Client: An asparagine in a short loop between helices marks this site on the transposon Tn10 TetD protein. The binder is an antibody Fv.

Target sequence: MDLLKDMNTAMKYIEENLTNEIDFKVVARLAHCSEYHFKRMFSFLAGISLSEYIRRRRLSLAAFELHKSNVKVIDIALKCKRQIVPTY

Starting Fv: VH: EVQLVQSGAEVKKPGESLKISCKGSGYDFANLWLGWVRQMPGKGLEWMGMILPDDSITRYSPSFQGQVTISADKSITTAYLQWSSLKASDTAMYYCARGISPKDKDGKVPWGQGTLVTVSS VL: DIVMTQTPLSSPVTLGQPASISCRSSQSLVSVIGVNRLSWLQQRPGQPPRLLIYKASNRASGVPDRFSGSGAGTDFTLKISRVEAEDVGVYYCMQERKVPRTFGGGTKVEIK

Predicted complex (target, then binder):
Amino acid sequence: MDLLKDMNTAMKYIEENLTNEIDFKVVARLAHCSEYHFKRMFSFLAGISLSEYIRRRRLSLAAFELHKSNVKVIDIALKCKRQIVPTY
Amino acid sequence: EVQLVQSGAEVKKPGESLKISCKGSGYDFANLWLGWVRQMPGKGLEWMGMILPDDSITRYSPSFQGQVTISADKSITTAYLQWSSLKASDTAMYYCARGISPKDKDGKVPWGQGTLVTVSS
Amino acid sequence: DIVMTQTPLSSPVTLGQPASISCRSSQSLVSVIGVNRLSWLQQRPGQPPRLLIYKASNRASGVPDRFSGSGAGTDFTLKISRVEAEDVGVYYCMQERKVPRTFGGGTKVEIK
């Protein structure tokens, strides 16, 4: 069993589906563990819950699209981007 | 039963503001993406953007970024599309549509009935 | 942006005969788990769009089995095995693989 490969595949699925509903049954199947164990392991490794990670990723993608479309200026604080995702 | 019900037809003049609504029922409104689609008279479908109501996270098509505002009020399971200053070129039919969910056992994905917006002087 | 190209633009068909609609995407629509993020919509005259096919080949609830979807990656097909009068309308493909979502230009199916 290649735990790191399975985790990377599950995370790739999550990243590809940030703009869709994420089916956690699929995540569990890809990771070859239960949803409970995946969420617990993610929390241990990442230091935040999986749901908070997904929320921050979705917010970050929304902020990136706004910057790309209409704003050339660093009105989104670049230092804060690594630690705090802007709310829009 | 999953439904999306839109507000009624609107007749407006250029420069006026407008906010149209889409009320969802029969599903977990807060946690599913809801999108807006424009259809200009005699034309095809254009994706405008979408919202995830729980956190009000929005994504816009580049063509519509800055032109409209998508919002939601999850307490009344209602999404909105709004213009601050309408143009004649905004004359179109506007639809709301929900994304596919694993919980849709039969693949049923509702579209709203449409809201006709007419902008003329 | 993923460009969706539909052919033909118009498909006049004799009642009871098959129709075939093609949709091509500028980028692959397949996900890491092998799911093709391609849907087919039907818009009858004067009506909102309705979902016919999702994930390239799954029929939505209430859709007759004369409708079938096939294809993968960048090439997709909607087939109507025997066209009926109620099938008149415009058909769109739509991708949900990337933001922005994009539609094909539409194919008008009509009875000749």
């Amino acid at each position: 069993m290649d735990l790191l490969k399975d985790m990377n595949t599950a995370m790739k699925y999550i990243e590809e589906n940030l703009t869709n509903e994420i089916d956690f049954k699929v995540v569990a199947r890809l990771a070859h563990c239960s949803e409970y164990h995946f969420k617990r392991m993610f929390s241990f490794l990442a230091g935040i819950s999986l749901s908070e990670y997904i929320r921050r990723r979705r917010l970050s993608l929304a902020a990136f699209e706004l910057h790309k479309s209409n704003v050339k200026v660093i009105d989104i604080a670049l230092k804060c981007k690594r630690q705090i995702v802007p709310t829009y | 039963e999953v439904q999306l019900v839109q507000s009624g037809a609107e007749v407006k003049k250029p420069g006026e503001s407008l906010k149209i609504s889409c009320k969802g029922s029969g599903y977990d409104f807060a946690n599913l993406w809801l999108g807006w689609v424009r259809q200009m008279p005699g034309k095809g479908l254009e994706w405008m953007g979408m919202i995830l109501p729980d956190d009000s996270i929005t994504r816009y098509s580049p063509s519509f970024q800055g032109q409209v505002t998508i919002s939601a009020d999850k307490s009344i399971t209602t999404a909105y599309l709004q213009w601050s200053s309408l143009k004649a070129s905004d004359t179109a039919m506007y639809y709301c549509a929900r994304g596919i969910s694993p919980k849709d056992k039969d693949g049923k994905v509702p579209w709203g009935q449409g809201t006709l917006v007419t902008v003329s002087s | 942006d993923i460009v969706m190209t539909q052919t033909p633009l118009s498909s006049p068909v004799t009642l009871g005969q098959p129709a075939s609609i093609s949709c091509r995407s500028s980028q692959s629509l397949v996900s890491v788990i092998g799911v093709n993020r391609l849907s087919w919509l039907q818009q009858r005259p004067g009506q909102p769009p309705r979902l016919l096919i999702y994930k390239a080949s799954n029929r939505a609830s209430g859709v007759p089995d004369r409708f079938s979807g096939s294809g993968a990656g960048t090439d997709f097909t909607l087939k109507i095995s025997r066209v009926e009068a109620e099938d008149v309308g415009v058909y769109y493909c739509m991708q949900e693989r990337k933001v922005p979502r994009t539609f094909g230009g539409g194919t008008k199916v009509e009875i000749k």

Consultant: All the structures and binding effects here are predictions, and none of these antibodies has been made or assayed. HC and LC mark the antibody's heavy and light chain residues, numbered sequentially along each chain. Residues without a prefix, like that asparagine, Asn20, are the target's.

Client: What does HC Asn31→Tyr do?

Consultant: It ranks worse than the start. This CDR-H1 asparagine only grazes Glu21, and the tyrosine mutant cannot be placed reliably. So faint a contact does not explain the drop.

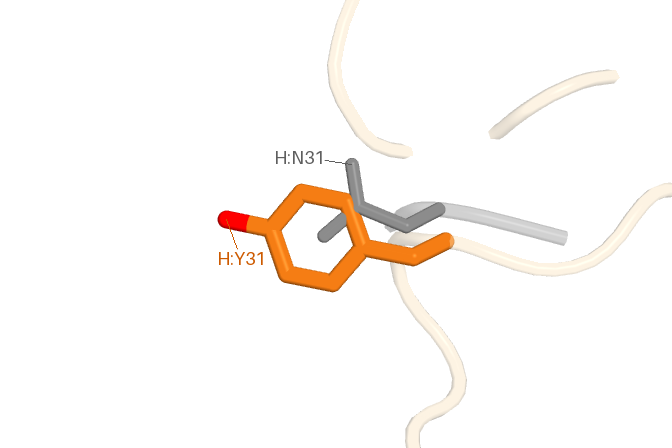
HC Asn31→Tyr, old side chain gray and new orange; target residues, blue in close-ups, are too distant to appear here. The close-ups each come from a single predicted structure, whose polar contacts are dashed; the discussion ignores those that don't recur across predictions.

Client: And HC Arg59→Gly with LC Glu96→Asp?

Consultant: Predicted affinity is lower. The CDR-H2 arginine lies against Leu61 and Ala62, while the CDR-L3 glutamate hardly reaches Asn20. The mutant's binding geometry is uncertain. Glycine has no side chain to cover that helix, a plausible cost, though neither swap is isolated.

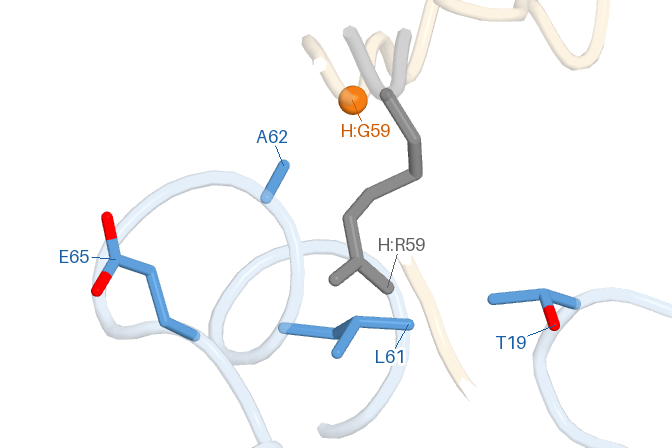
HC Arg59→Gly, with target Thr19, Leu61, Ala62 and Glu65.

Client: How about HC Ser101→Thr with LC Ile33→Leu?

Consultant: The pair is inferior by the score. The serine hydrogen-bonds to Glu21, and the isoleucine nestles against Tyr13, Val26 and Leu30. Both swaps keep the chemistry but change the branching, so shape may matter, although the new contacts are unclear.

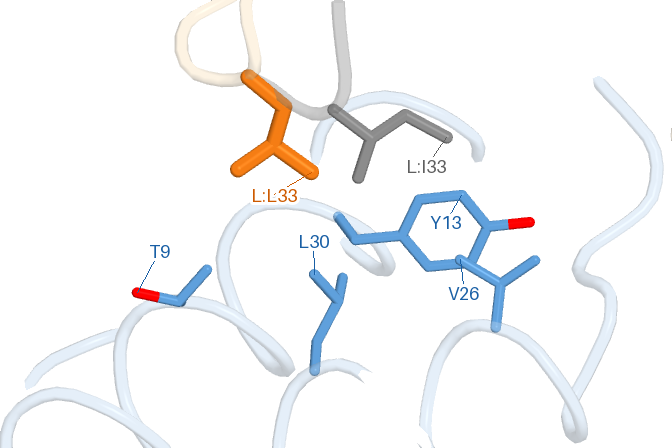
LC Ile33→Leu, with target Tyr13, Val26 and Leu30.

Client: HC Ile57→Trp with LC Val32→Gln?

Consultant: This mutant ranks far worse. The isoleucine rests on Arg58 and Leu59. The valine touches Lys12, Tyr13 and Glu16, and its backbone hydrogen-bonds to Glu16. No dependable complex emerges, perhaps because the larger side chains crowd these helices.

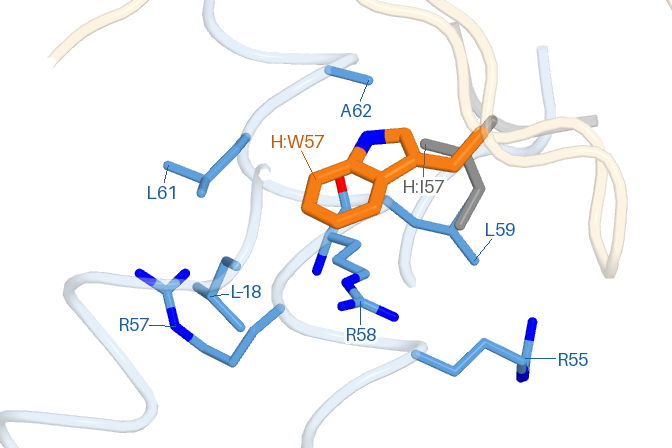
HC Ile57→Trp laid onto the earlier design's pose, with target Arg55, Arg58 and Leu59.

Client: What about LC Ser31→Thr alone?

Consultant: It ranks about level, so the start remains the running best. Either small hydroxyl side chain merely brushes Glu16 from CDR-L1.

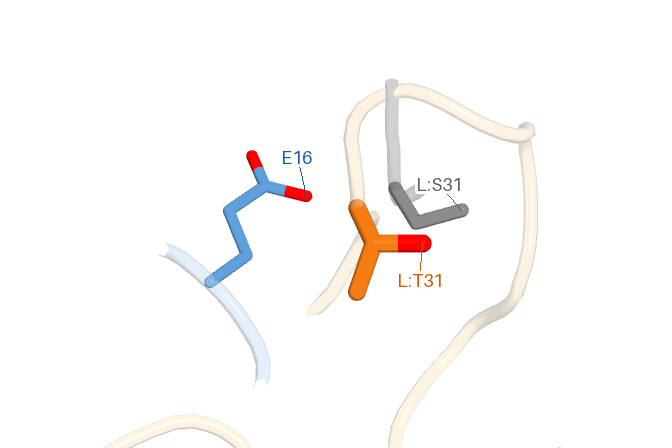
LC Ser31→Thr beside target Glu16.

Client: HC Leu32→Arg with LC Arg101→Tyr?

Consultant: Together they are expected to reduce affinity sharply. The leucine leans on Glu21, and LC Arg101 hydrogen-bonds to Asn20 and to the side chain and backbone of Thr19. The mutant's placement is unresolved, but tyrosine probably cannot replace arginine's spread of hydrogen-bond donors.

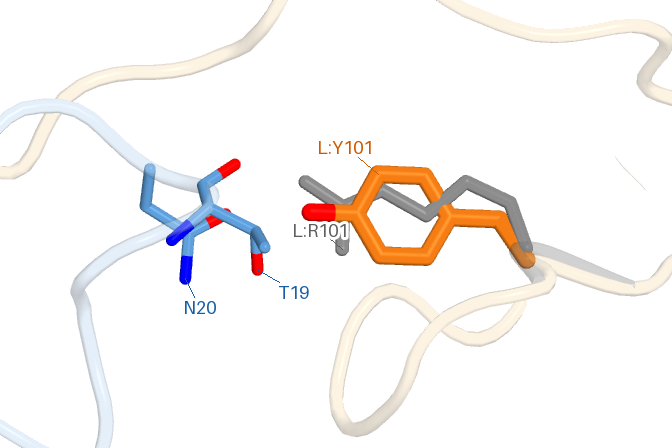
LC Arg101→Tyr laid onto the earlier design's pose, with target Thr19 and Asn20.

Client: And HC Trp33→Leu with LC Arg101→Lys?

Consultant: Predicted affinity is much lower. The CDR-H1 tryptophan spans Thr19, Asn20 and Arg58 and hydrogen-bonds to the Asn20 backbone. The new contacts cannot be assigned. Leucine lacks the broad ring and its NH, while lysine keeps the charge without arginine's flat, branched tip; either loss could matter.

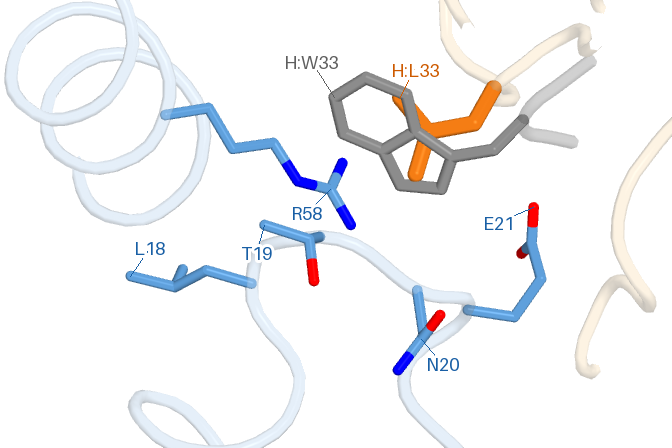
HC Trp33→Leu, with target Thr19, Asn20 and Arg58.

Client: What happens with HC Thr58→Leu?

Consultant: The ranking is essentially unchanged, and the swap is not kept. Both side chains stay at the fringe of Ala62. LC Arg97 gains packing against Glu16, to no evident benefit.

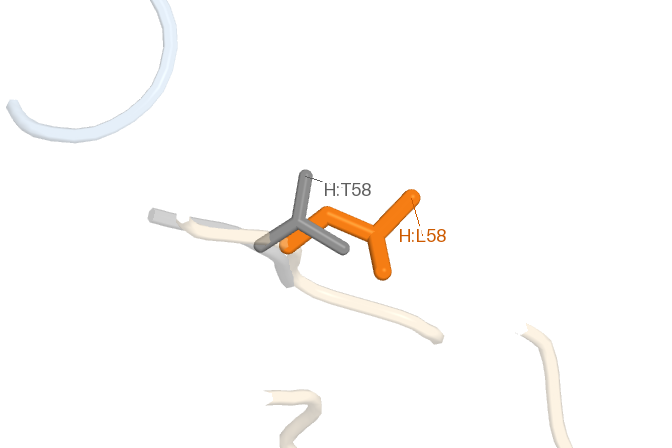
HC Thr58→Leu, with no target residue near enough to draw.

Client: LC Val32→Ser with LC Arg101→Trp?

Consultant: That mutant is far inferior by the score. It alters both the valine beside Lys12, Tyr13 and Glu16 and the arginine holding Thr19 and Asn20, and has no trustworthy bound structure. A bulky indole may suit that polar loop poorly, but the pair cannot settle the blame.

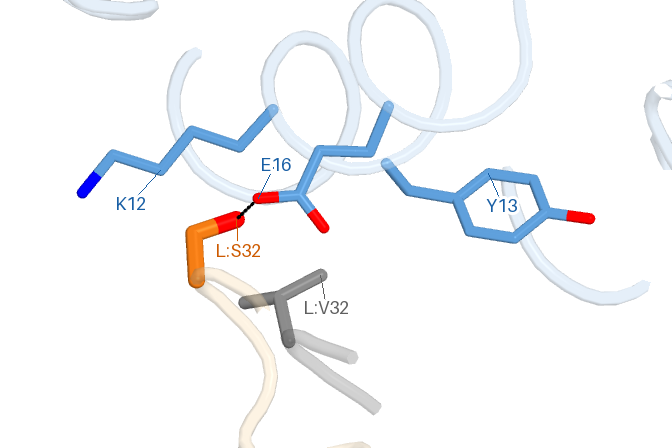
LC Val32→Ser, with target Lys12, Tyr13 and Glu16.

Client: HC Trp33→Tyr with LC Val99→Gln?

Consultant: It ranks far worse. Both original residues press on Thr19, and where their replacements sit is uncertain. Tyrosine may miss tryptophan's bond to the Asn20 backbone, and glutamine puts a longer, polar group into a compact contact.

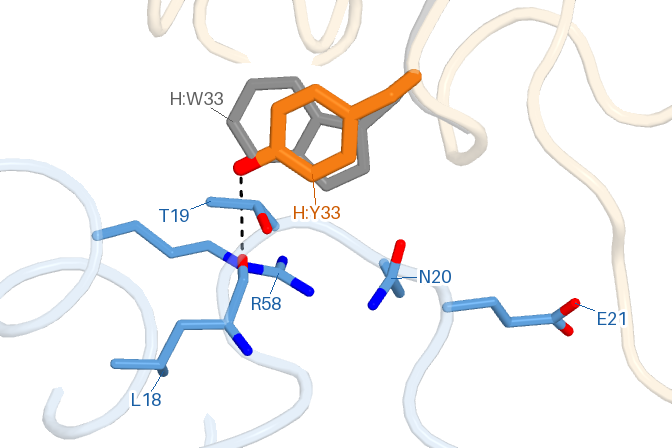
HC Trp33→Tyr, with target Thr19, Asn20 and Arg58.

Client: How does HC Ile57→Leu with LC Ser31→Phe fare?

Consultant: A large reduction in affinity is expected. The isoleucine fits against Arg58 and Leu59, and the serine skims Glu16. Without a reliable mutant complex, altered branching and crowding by the phenyl ring are only possible explanations.

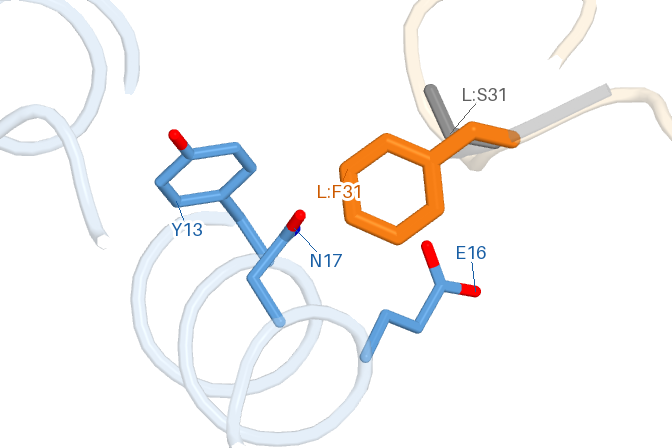
LC Ser31→Phe laid onto the earlier design's pose, with target Tyr13, Glu16 and Asn17.

Client: HC Leu32→Ser with LC Val32→Lys?

Consultant: This ranks worse than the running best, which is still the start. The new arrangement is in doubt. Serine offers Glu21 less surface than leucine, and lysine may be too long for valine's place near Glu16, or be repelled by Lys12.

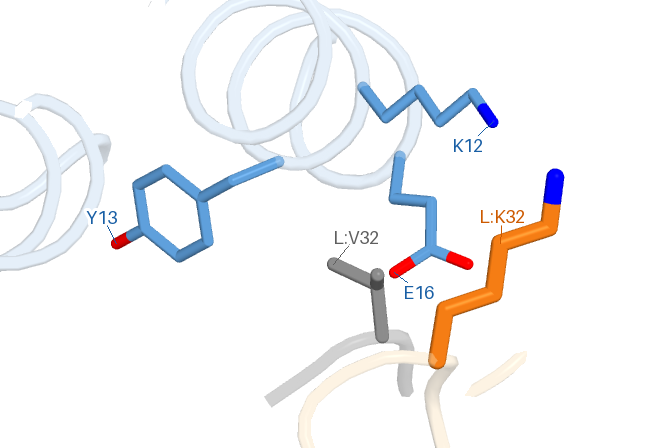
LC Val32→Lys, with target Lys12, Tyr13 and Glu16.

Client: And HC Thr58→Ile?

Consultant: Predicted affinity hardly moves, so threonine stays. Isoleucine, like threonine and leucine, scarcely meets Ala62, which suggests a peripheral position.

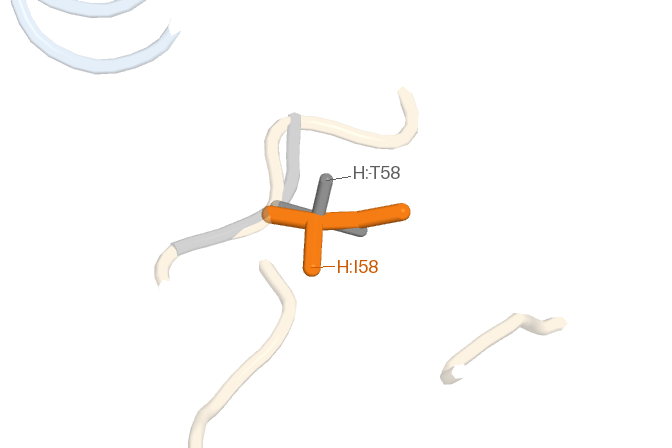
HC Thr58→Ile, with no target residue within drawing range.

Client: LC Val32→Ser with LC Glu96→Asp?

Consultant: The pair ranks better and becomes the running best. Serine keeps the backbone bond to Glu16 and trades valine's packing for a side-chain hydrogen bond to that glutamate. Aspartate forms a backbone hydrogen bond with Asn20, which its predecessor hardly reaches, and LC Arg37 switches its bond from Asn17 to Asn20. Both swaps also appear in poorer mutants, so their partners there, HC Arg59→Gly and LC Arg101→Trp, are the likelier culprits, unless these two help only together.

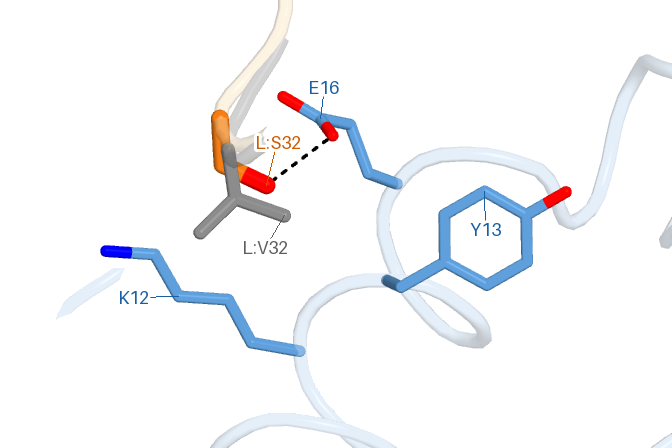
LC Val32→Ser, with target Lys12, Tyr13 and Glu16.

Client: On that background, what does HC Ile100→Leu do?

Consultant: It is expected to enhance affinity, and it is carried forward. Isoleucine in CDR-H3 only skirts Glu21, whereas leucine settles against it, and LC Lys55 gains a salt bridge to the same glutamate. Moving the branch farther from the backbone seems to improve the fit.

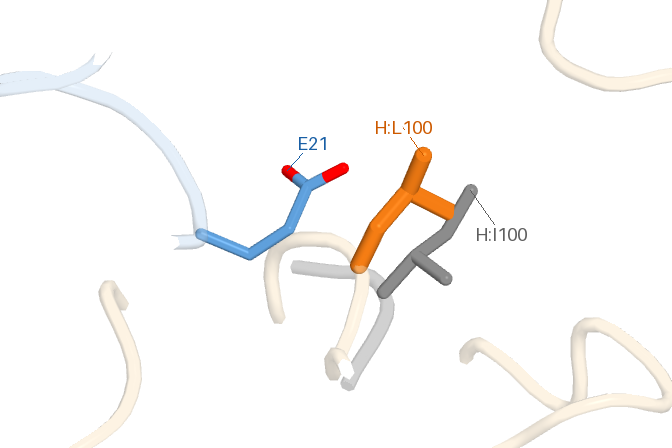
HC Ile100→Leu beside target Glu21.

Client: HC Pro102→Ala with LC Ser31→Thr?

Consultant: This mutant is superior by the score and takes over as the running best. Proline lies across Glu21, Ile22 and Asp23. Alanine keeps the Asp23 contact and makes a backbone hydrogen bond to Glu21, plausibly through the NH that proline lacks. LC Thr31 still only brushes Glu16.

Nearby, HC Leu32 packs against Glu21, HC Ser101 bonds to it, and LC Arg101 bonds to Thr19, while LC Arg37 and LC Lys55 lose salt bridges to Glu21. Alanine is the likelier contributor, since the threonine swap alone is neutral in the starting design.

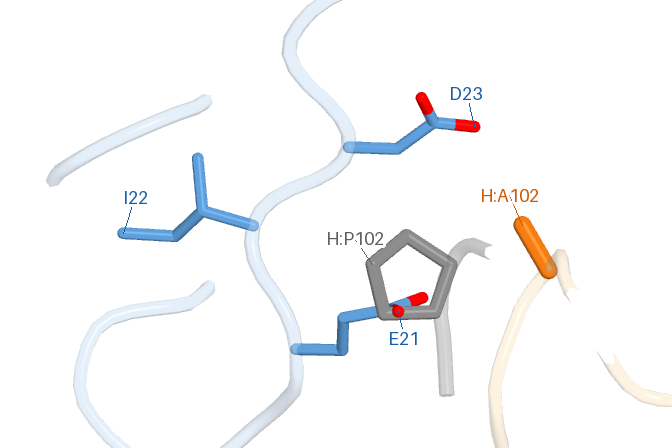
HC Pro102→Ala, with target Glu21, Ile22 and Asp23.

Client: And HC Ala102→Pro with LC Ser32→Lys?

Consultant: Predicted affinity is far lower, so neither swap is kept. Proline regains its broader packing but loses the backbone bond to Glu21. Lysine rests on Glu16 and retains the backbone bond, but not serine's side-chain bond. The contacts just gained by HC Leu32, HC Ser101 and LC Arg101 also go. Added packing by HC Leu100 and LC Thr31, and a restored salt bridge from LC Arg37 to Glu21, apparently cannot compensate.

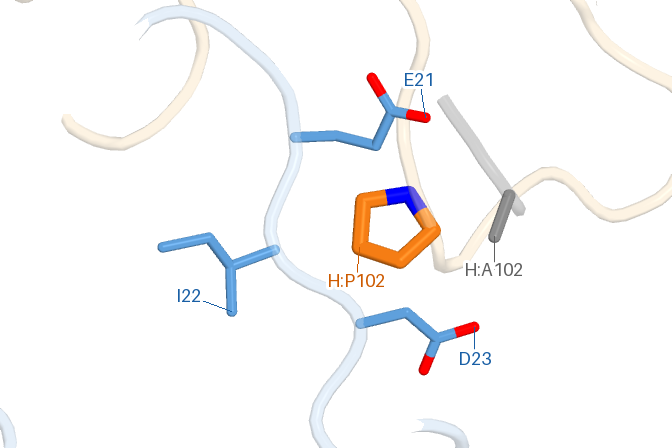
HC Ala102→Pro, with target Glu21, Ile22 and Asp23.

Client: Which design is best overall?

Consultant: The one carrying HC Ile100→Leu, HC Pro102→Ala, LC Ser31→Thr, LC Val32→Ser and LC Glu96→Asp. It ranks far better than the start, and its interface is modelled with confidence.

Its sequence: VH: EVQLVQSGAEVKKPGESLKISCKGSGYDFANLWLGWVRQMPGKGLEWMGMILPDDSITRYSPSFQGQVTISADKSITTAYLQWSSLKASDTAMYYCARGLSAKDKDGKVPWGQGTLVTVSS VL: DIVMTQTPLSSPVTLGQPASISCRSSQSLVTSIGVNRLSWLQQRPGQPPRLLIYKASNRASGVPDRFSGSGAGTDFTLKISRVEAEDVGVYYCMQDRKVPRTFGGGTKVEIK

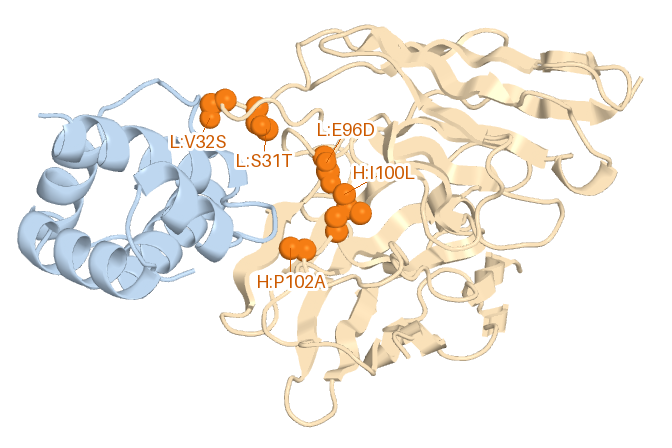
The final complex, target pale blue and antibody pale orange, with side chains that differ from the start as orange spheres.

Client: So what does this target want from a binder?

Consultant: The predictions favor well-placed hydrogen bonds along the loop from Thr19 to Glu21. HC Trp33 and LC Arg101 supply ring and guanidinium donors at Thr19 and Asn20, supported by LC Arg37 and a short acidic residue at LC 96, while HC Met50 and LC Val99 provide nonpolar packing. Around Glu21 they favor serine at HC 101, alanine's free backbone NH at HC 102, and leucines at HC 32 and HC 100, although the latter's close contact does not persist in the final model.

On the helices, Glu16 is best matched by a small hydroxyl at LC 32 and the positive charge of LC Arg97. LC Ile33 covers Tyr13 and Leu30, HC Ile57 covers Arg58 and Leu59, and the long HC Arg59 reaches a salt bridge with Glu65.

The predictions argue against replacing HC Trp33 or LC Arg101, against glycine at HC 59, and against long side chains at LC 32, though those warnings rest on paired swaps. Tyrosine at HC 31 is disfavored on its own, and extra hydrophobicity at HC 58 brings no predicted gain.